Antibody designs against a Vibrio ribosomal subunit interface protein

The target was the Vibrio ribosomal subunit interface protein, possibly a single domain of it: MNINFNTQSIVLSESMRSHCVTKADHLFALHPQATEIFVSIIHHRSYGQYDVELKVHAEHQWCFVKHSGDEFYHVAAEAFSAMTQKLRKQKTKAKKELRDHSLEVEHDE

The starting Fv, with heavy chain (HC) and light chain (LC) each numbered sequentially, was: VH: EVQLVESGGGVVQPGRSLRLSCAASGFTFSSYRMHWVRQAPGKGPEWVAVIKSSGGGEHSADSVKGRFTISRDNSFNTLYLQMNSLGPEDTAVYYCARFGLGYDSSGRLHADDFWGQGTLVTVSS VL: QSVLTQPPSVSGAPGQRVTISCTGSSSNIGGDNEVHWYQQLPGRAPKLLIFDNNRRPSGVPDRFSGSKSGTSASLAITGLQTEDEAYYYCQSIDGEEYRLVFGGGTKVTVL

Folding the sequences together gives this model.
Amino acid sequence: MNINFNTQSIVLSESMRSHCVTKADHLFALHPQATEIFVSIIHHRSYGQYDVELKVHAEHQWCFVKHSGDEFYHVAAEAFSAMTQKLRKQKTKAKKELRDHSLEVEHDE
Amino acid sequence: EVQLVESGGGVVQPGRSLRLSCAASGFTFSSYRMHWVRQAPGKGPEWVAVIKSSGGGEHSADSVKGRFTISRDNSFNTLYLQMNSLGPEDTAVYYCARFGLGYDSSGRLHADDFWGQGTLVTVSS
Amino acid sequence: QSVLTQPPSVSGAPGQRVTISCTGSSSNIGGDNEVHWYQQLPGRAPKLLIFDNNRRPSGVPDRFSGSKSGTSASLAITGLQTEDEAYYYCQSIDGEEYRLVFGGGTKVTVL
Repeated sequence: MNINFNTQSIVLSESMRSHCVTKADHLFALHPQATEIFVSIIHHRSYGQYDVELKVHAEHQWCFVKHSGDEFYHVAAEAFSAMTQKLRKQKTKAKKELRDHSLEVEHDE
Repeated sequence: EVQLVESGGGVVQPGRSLRLSCAASGFTFSSYRMHWVRQAPGKGPEWVAVIKSSGGGEHSADSVKGRFTISRDNSFNTLYLQMNSLGPEDTAVYYCARFGLGYDSSGRLHADDFWGQGTLVTVSS
Repeated sequence: QSVLTQPPSVSGAPGQRVTISCTGSSSNIGGDNEVHWYQQLPGRAPKLLIFDNNRRPSGVPDRFSGSKSGTSASLAITGLQTEDEAYYYCQSIDGEEYRLVFGGGTKVTVL
């Protein structure tokens, strides 16, 4: 389970890093098909704006979310929440396709 | 489209109070910090106050500290400036502003600064 | 009393180059803080012209350029045109990132 950080114009504090690691660990627990996450953080000092982008590899594809705002911990939480929802939607789509395939096989008998 | 519409300006006597409002639309107001910036006639803009997206972290310029209070109501997408003990030096056009950077559908960075049209406050006896 | 100092006016003929200086201090421009530039037409709110020292928003012509060095910044307008006649303001932060500071403004006159 790989967590990779990329930062621009910010040095992650221990608190910020720990927050993201905790959120990533929870995400991996809910979605074991996720194998790797890239956490990109940009701080635009003149605007007091943080951008958090998450890139997660799961089920042979990459999922992306990006969130921005003025409070880092809120932005990070929103980004991880959005990724969790995106991976759930991916899982639901895969389950529907598997069910539809199973029904087609059963009807072919 | 982003819109910021200020209201509540007018002519008042020194020592009186006014409350300015800024109605926001076209963006997720609760995600952005907001500013008030004023511009006296013939002068450059002057930052007045800021409030974080959550409604905390209020700060104001030394020239208005203790007299002006910034607040917001995220339920009604509205920013406020309560101005007390007004003097002639507070005469200006008051702008509500959002400063930031955004991303287009291709992921390219672009400026996302927006100012309202302003509301005039005149302090005159 | 502007924290950032600009000349009150500059002028040039059509087609010429003009520059506008913005002088700050170690607590603002010199503190590794980005500089932004605004154009203001009479009776209008300021509009962003240059952000992050030298970047142009979509729709801003490439004859506008910005630079920053030490405690100062500069806006250059090449190929000056009549519609460039406006007030121009620099902006940065001073100490705390939420504390915005503006220049006093420069009127550009096209001769």

Nothing was measured in a lab, so every structure and outcome here is a computed prediction.

The first design made HC S31N in CDR-H1, where serine had grazed target G69 and D70. For this mutation, predicted binding to the target was higher, and the design became the running best. Asparagine also brushed target S68 and the helix residue E78. Its longer polar side chain may have fitted this edge better, though all its contacts were light.

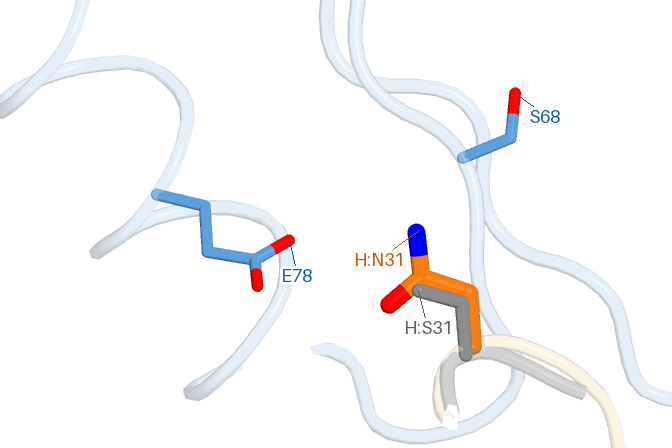
HC S31N is shown near target S68 and E78, with the old side chain gray, the new one orange and target residues blue. Throughout, dashed lines are the polar contacts of just the one model drawn; some don't hold up in repeat predictions, and the text doesn't count them.

The second design combined HC K52Y in CDR-H2 with HC Y103M in CDR-H3. The lysine had lain near target D70 and E71, while the tyrosine had hydrogen-bonded to target D51 and rested against D51 and K66. Once these were introduced, the antibody became a far weaker predicted binder, and both were dropped. The model could not place it reliably. Losing a positive charge beside acidic residues, or the hydroxyl that reached D51, could have been responsible.

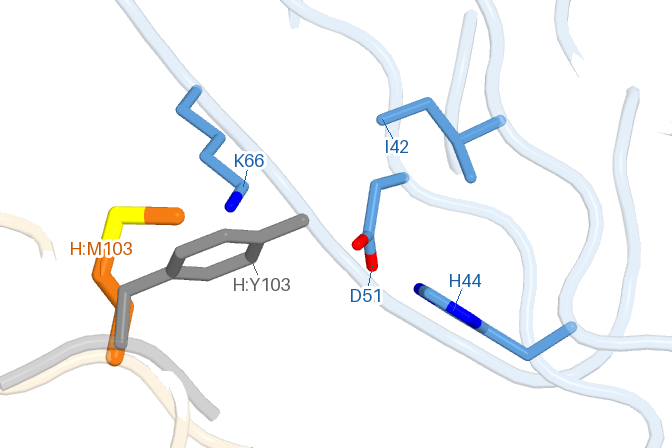
HC Y103M is shown with target I42, H44, D51 and K66.

Next came HC Y32H in CDR-H1 and HC L101V in CDR-H3. The tyrosine had skimmed target D70; the leucine had leaned on target H44 and Y47, with a backbone hydrogen bond to Q49. The pair was a probable improvement in predicted binding and joined the running best. Both new residues kept the same contacts. Smaller side chains may have let the loops settle more comfortably, but neither mutation could be credited alone.

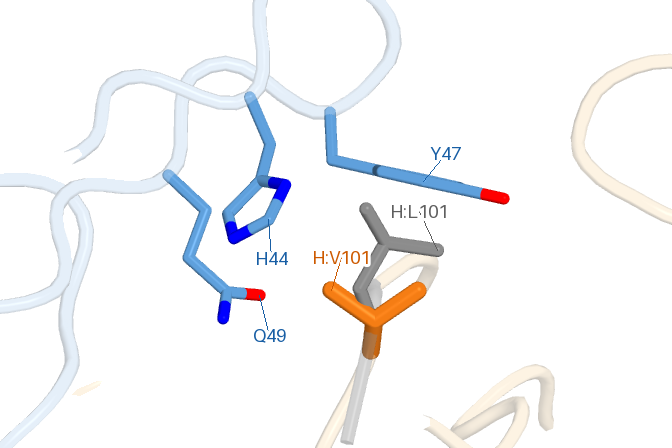
HC L101V is shown with target H44, Y47 and Q49.

HC G100E and HC Y103L were then paired in CDR-H3. The glycine had lightly touched target Y47 and Q49. The tyrosine now hydrogen-bonded to both H44 and D51 on the target's strands and still lay against K66. Predicted affinity decreased relative to the running best, which was retained. Glutamate added no contacts, and leucine merely grazed K66. Losing the tyrosine's ring and hydroxyl was the likelier cause, although replacing a flexible glycine could have contributed.

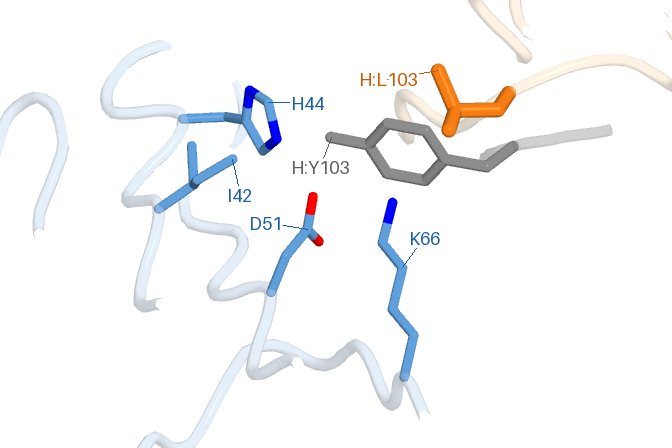
HC Y103L is shown with target I42, H44, D51 and K66.

HC V101P replaced the valine that sat against target H44 and Y47 and bonded through its backbone to Q49. With this mutation, the modelled association seemed to deteriorate, so valine stayed. Proline kept the Y47 and Q49 contacts but lost H44, and HC K52 left target E71. New hydrogen bonds from HC N31 to target D70 and E78 did not compensate. Since leucine and valine both reached H44, proline's constrained ring probably fitted less well.

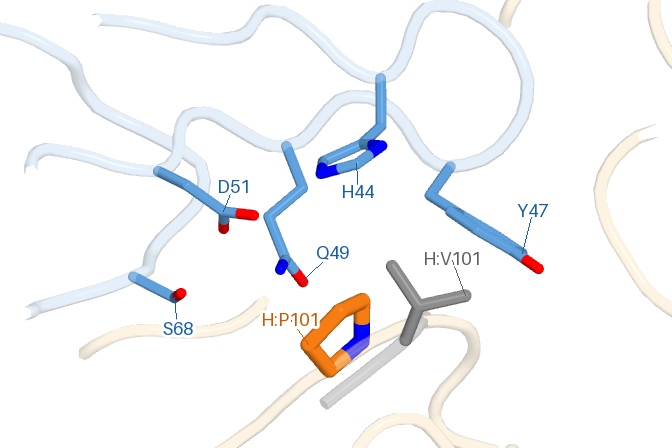
HC V101P is shown with target H44, Y47, Q49, D51 and S68.

The sixth design joined HC S53P in CDR-H2 to LC D52W in CDR-L2. The serine had hydrogen-bonded to target D70 through both backbone and side chain, and the aspartate to target Y47. For this pair, predicted binding was lower, and neither was kept. Proline rested against target E71, while tryptophan met H44 and HC V101 lost it. Despite new contacts elsewhere, trading hydrogen bonds for packing probably hurt. Proline has neither a hydroxyl nor a backbone NH to offer a carboxylate.

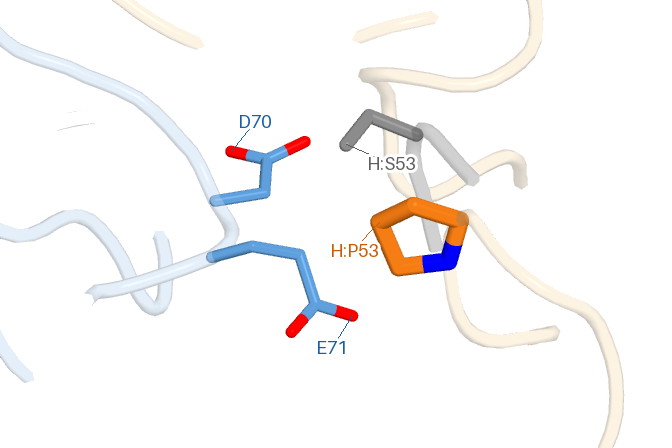
HC S53P is shown with target D70 and E71.

HC D113I in CDR-H3 came with LC I93V in CDR-L3. The aspartate had brushed target Y47, and the isoleucine had lain against target R45. Once both were introduced, the antibody was predicted to be neither a tighter nor a weaker binder, and the running best stood. HC I113 settled against Y47, and LC V93 against target S46. HC N31 gained hydrogen bonds, but HC F99 lost Y47 and HC Y103 lost its bond to D51, so gains and losses may have cancelled.

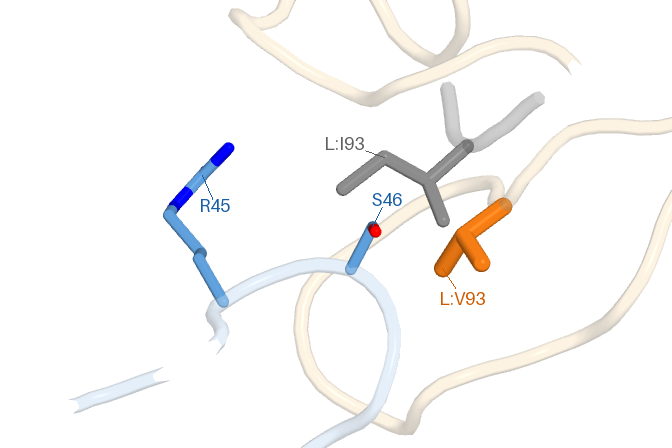
LC I93V is shown with target R45 and S46.

The next design carried HC K52S and, in CDR-L1, LC G31D. The lysine had rested against target E71, and the glycine had just reached target R45. The result was a probable wash in predicted binding, and it was not adopted. Serine hydrogen-bonded to E71, and aspartate formed a salt bridge with R45. Such exposed interactions compete with water and may have repaid only what the lysine had supplied.

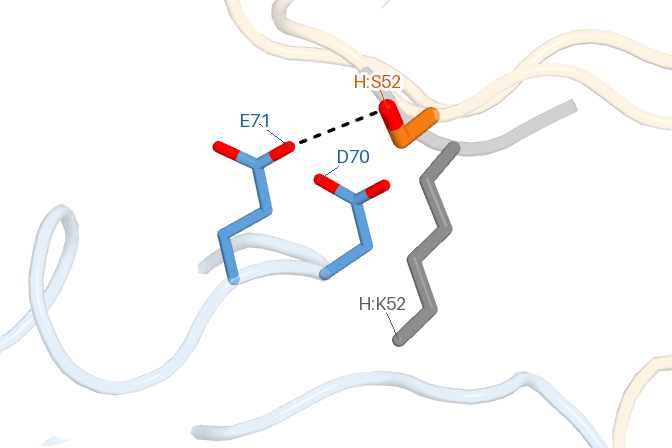
HC K52S is shown with target D70 and E71.

HC R33S in CDR-H1 was then combined with HC S53R. The arginine had lain against target G48 and D70, and the serine had hydrogen-bonded to D70. Predicted affinity fell sharply against the running best, and both were discarded. No dependable bound structure emerged. The pair kept the net charge but moved the arginine, suggesting that this acidic loop required a particular geometry as well as charge.

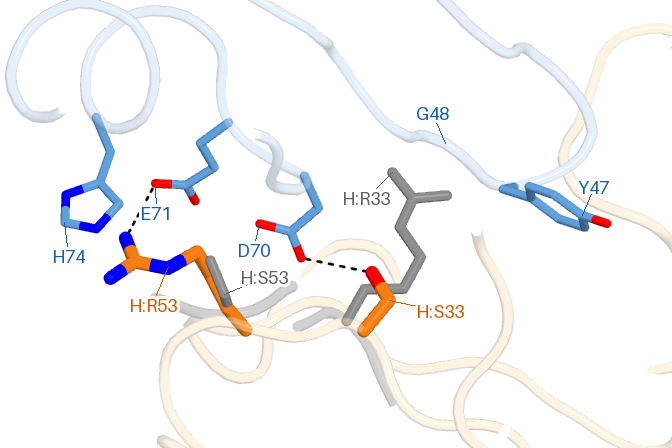
HC S53R and HC R33S are shown with target Y47, G48, D70, E71 and H74.

HC L109S and HC D113E altered CDR-H3 residues that had only skimmed target H44 and Y47, respectively. With these, the modelled association seemed to hold, and the running best was unchanged. Serine made no consistent contact, while glutamate brushed Y47 as aspartate had. Both positions were probably too peripheral to matter much.

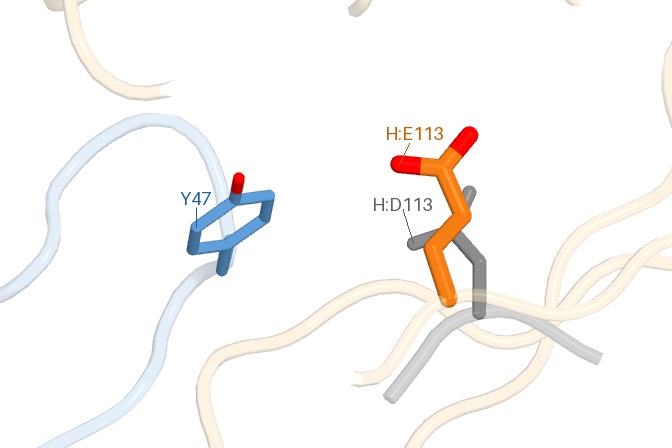
HC D113E is shown with target Y47.

HC K52S returned alongside LC E97D in CDR-L3. The lysine had contacted target E71, and the glutamate had lain along target R45. For this combination, predicted binding was lower, and it was set aside. Serine only grazed target D70 and E71 this time. The shorter aspartate lost the target, and LC I93 and G95 also let go of R45. Because K52S had been tolerated with another partner, E97D was the likelier cause, though it was never tested alone.

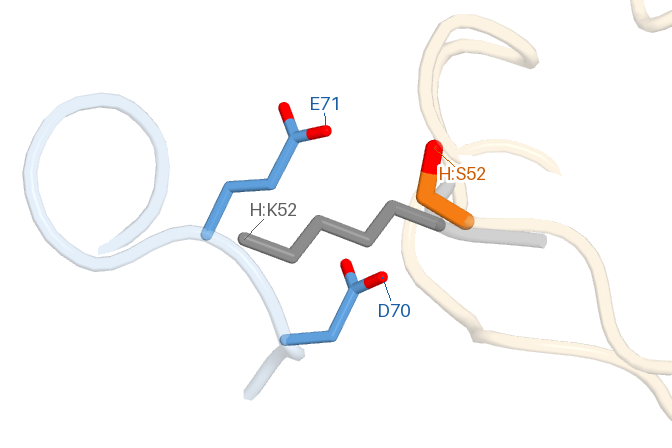
HC K52S is shown with target D70 and E71.

LC D32G and LC E34A removed acidic side chains from CDR-L1. The aspartate had no persistent contact in the running best, while the glutamate hydrogen-bonded to target S46. Once they were introduced, the antibody became a tighter predicted binder, and both were carried forward. Glycine stayed out of contact and alanine only brushed S46, but LC E97 gained a hydrogen bond to the target G48 backbone. HC K52 lost target E71. Less crowding or less repulsion from this acidic target may have helped, though the mutations were not separated.

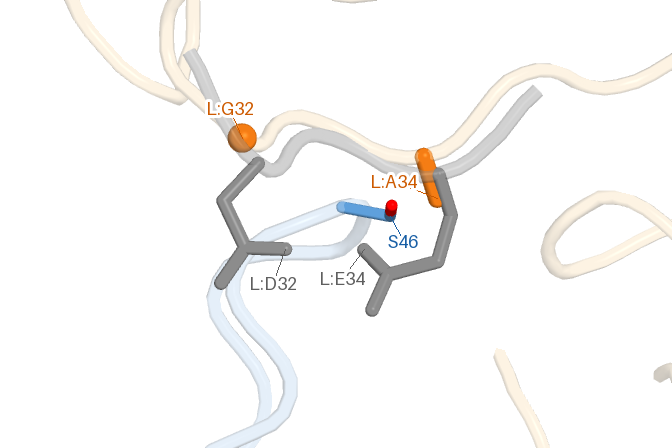
LC E34A and LC D32G are shown with target S46.

HC F99L changed a CDR-H3 phenylalanine that sat against target Y47. It was a probable wash in predicted binding, so phenylalanine remained. Leucine covered Y47 too, suggesting that hydrophobic bulk sufficed without an aromatic ring. Elsewhere, HC R33 gained a hydrogen bond to the Y47 backbone, and HC S54 lost its backbone bond to target E71.

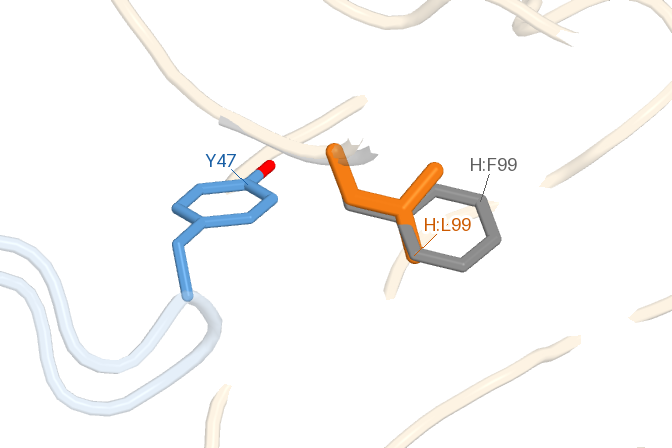
HC F99L is shown with target Y47.

LC H36N replaced the CDR-L1 histidine that hydrogen-bonded to target S46. Predicted affinity decreased relative to the running best, and histidine was retained. Asparagine instead bonded to and rested against target Y47. New interactions appeared, including a salt bridge from HC R33 to target D70, but HC F99 lost Y47, and the bonds from HC Y103 to D51 and LC E97 to G48 disappeared. Histidine may have held the target loop in a better position for those partners.

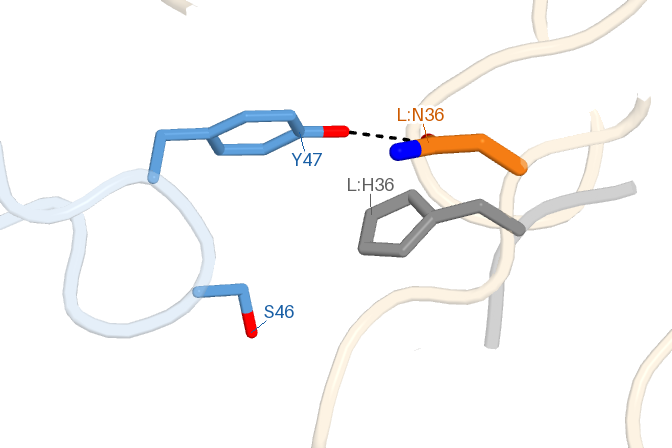
LC H36N is shown with target S46 and Y47.

HC G102S in CDR-H3 was paired with LC G31D; neither glycine had a lasting target contact. With these, the modelled association seemed to hold, and neither was adopted. Both replacements stayed clear of the target, which probably explained the lack of effect. The earlier salt bridge from LC D31 to target R45 did not recur in this background.

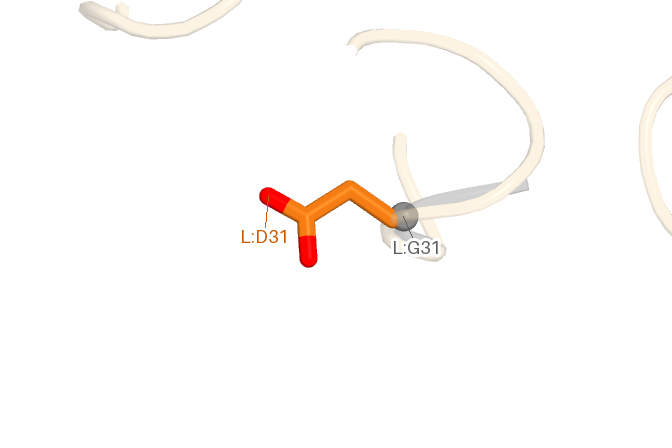
LC G31D is shown, with no target residue close enough to be drawn.

The best design overall carried HC S31N, Y32H and L101V with LC D32G and E34A. It was predicted to bind far better than the start, with moderate confidence in the modelled interface.

Its sequence was: VH: EVQLVESGGGVVQPGRSLRLSCAASGFTFSNHRMHWVRQAPGKGPEWVAVIKSSGGGEHSADSVKGRFTISRDNSFNTLYLQMNSLGPEDTAVYYCARFGVGYDSSGRLHADDFWGQGTLVTVSS VL: QSVLTQPPSVSGAPGQRVTISCTGSSSNIGGGNAVHWYQQLPGRAPKLLIFDNNRRPSGVPDRFSGSKSGTSASLAITGLQTEDEAYYYCQSIDGEEYRLVFGGGTKVTVL

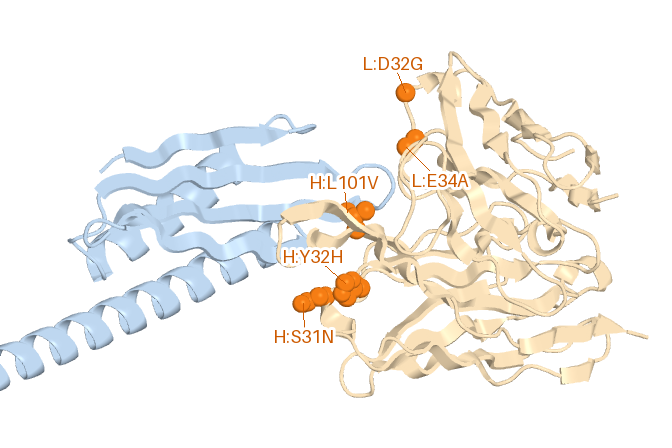
The final complex is shown with the target pale blue, the binder pale orange and side chains that differ from the start as orange spheres.

At target D70 and E71, the predictions favored small hydrogen-bonding residues at HC 53 and 54, with arginine at HC 33. Along the target's strands, they favored tyrosine at HC 103 to engage H44, D51 and K66, and a branched hydrophobic residue such as valine at HC 101 to meet H44 and Y47 while bonding through its backbone to Q49. Target Y47 accepted phenylalanine or leucine at HC 99. The loop around target R45 and S46 was best served by histidine at LC 36 and a full-length glutamate at LC 97, supported by LC N33, I93 and G95. Asparagine at HC 31 was favored, as were small neutral residues at LC 32 and 34 together.

The predictions argued against proline at HC 101 and asparagine at LC 36. On evidence from paired mutations only, they also discouraged replacing HC R33, S53 or Y103, putting tryptophan at LC 52, or shortening LC E97. Added hydrogen bonds and salt bridges were no guarantee of better predicted binding, especially when established contacts were lost in exchange.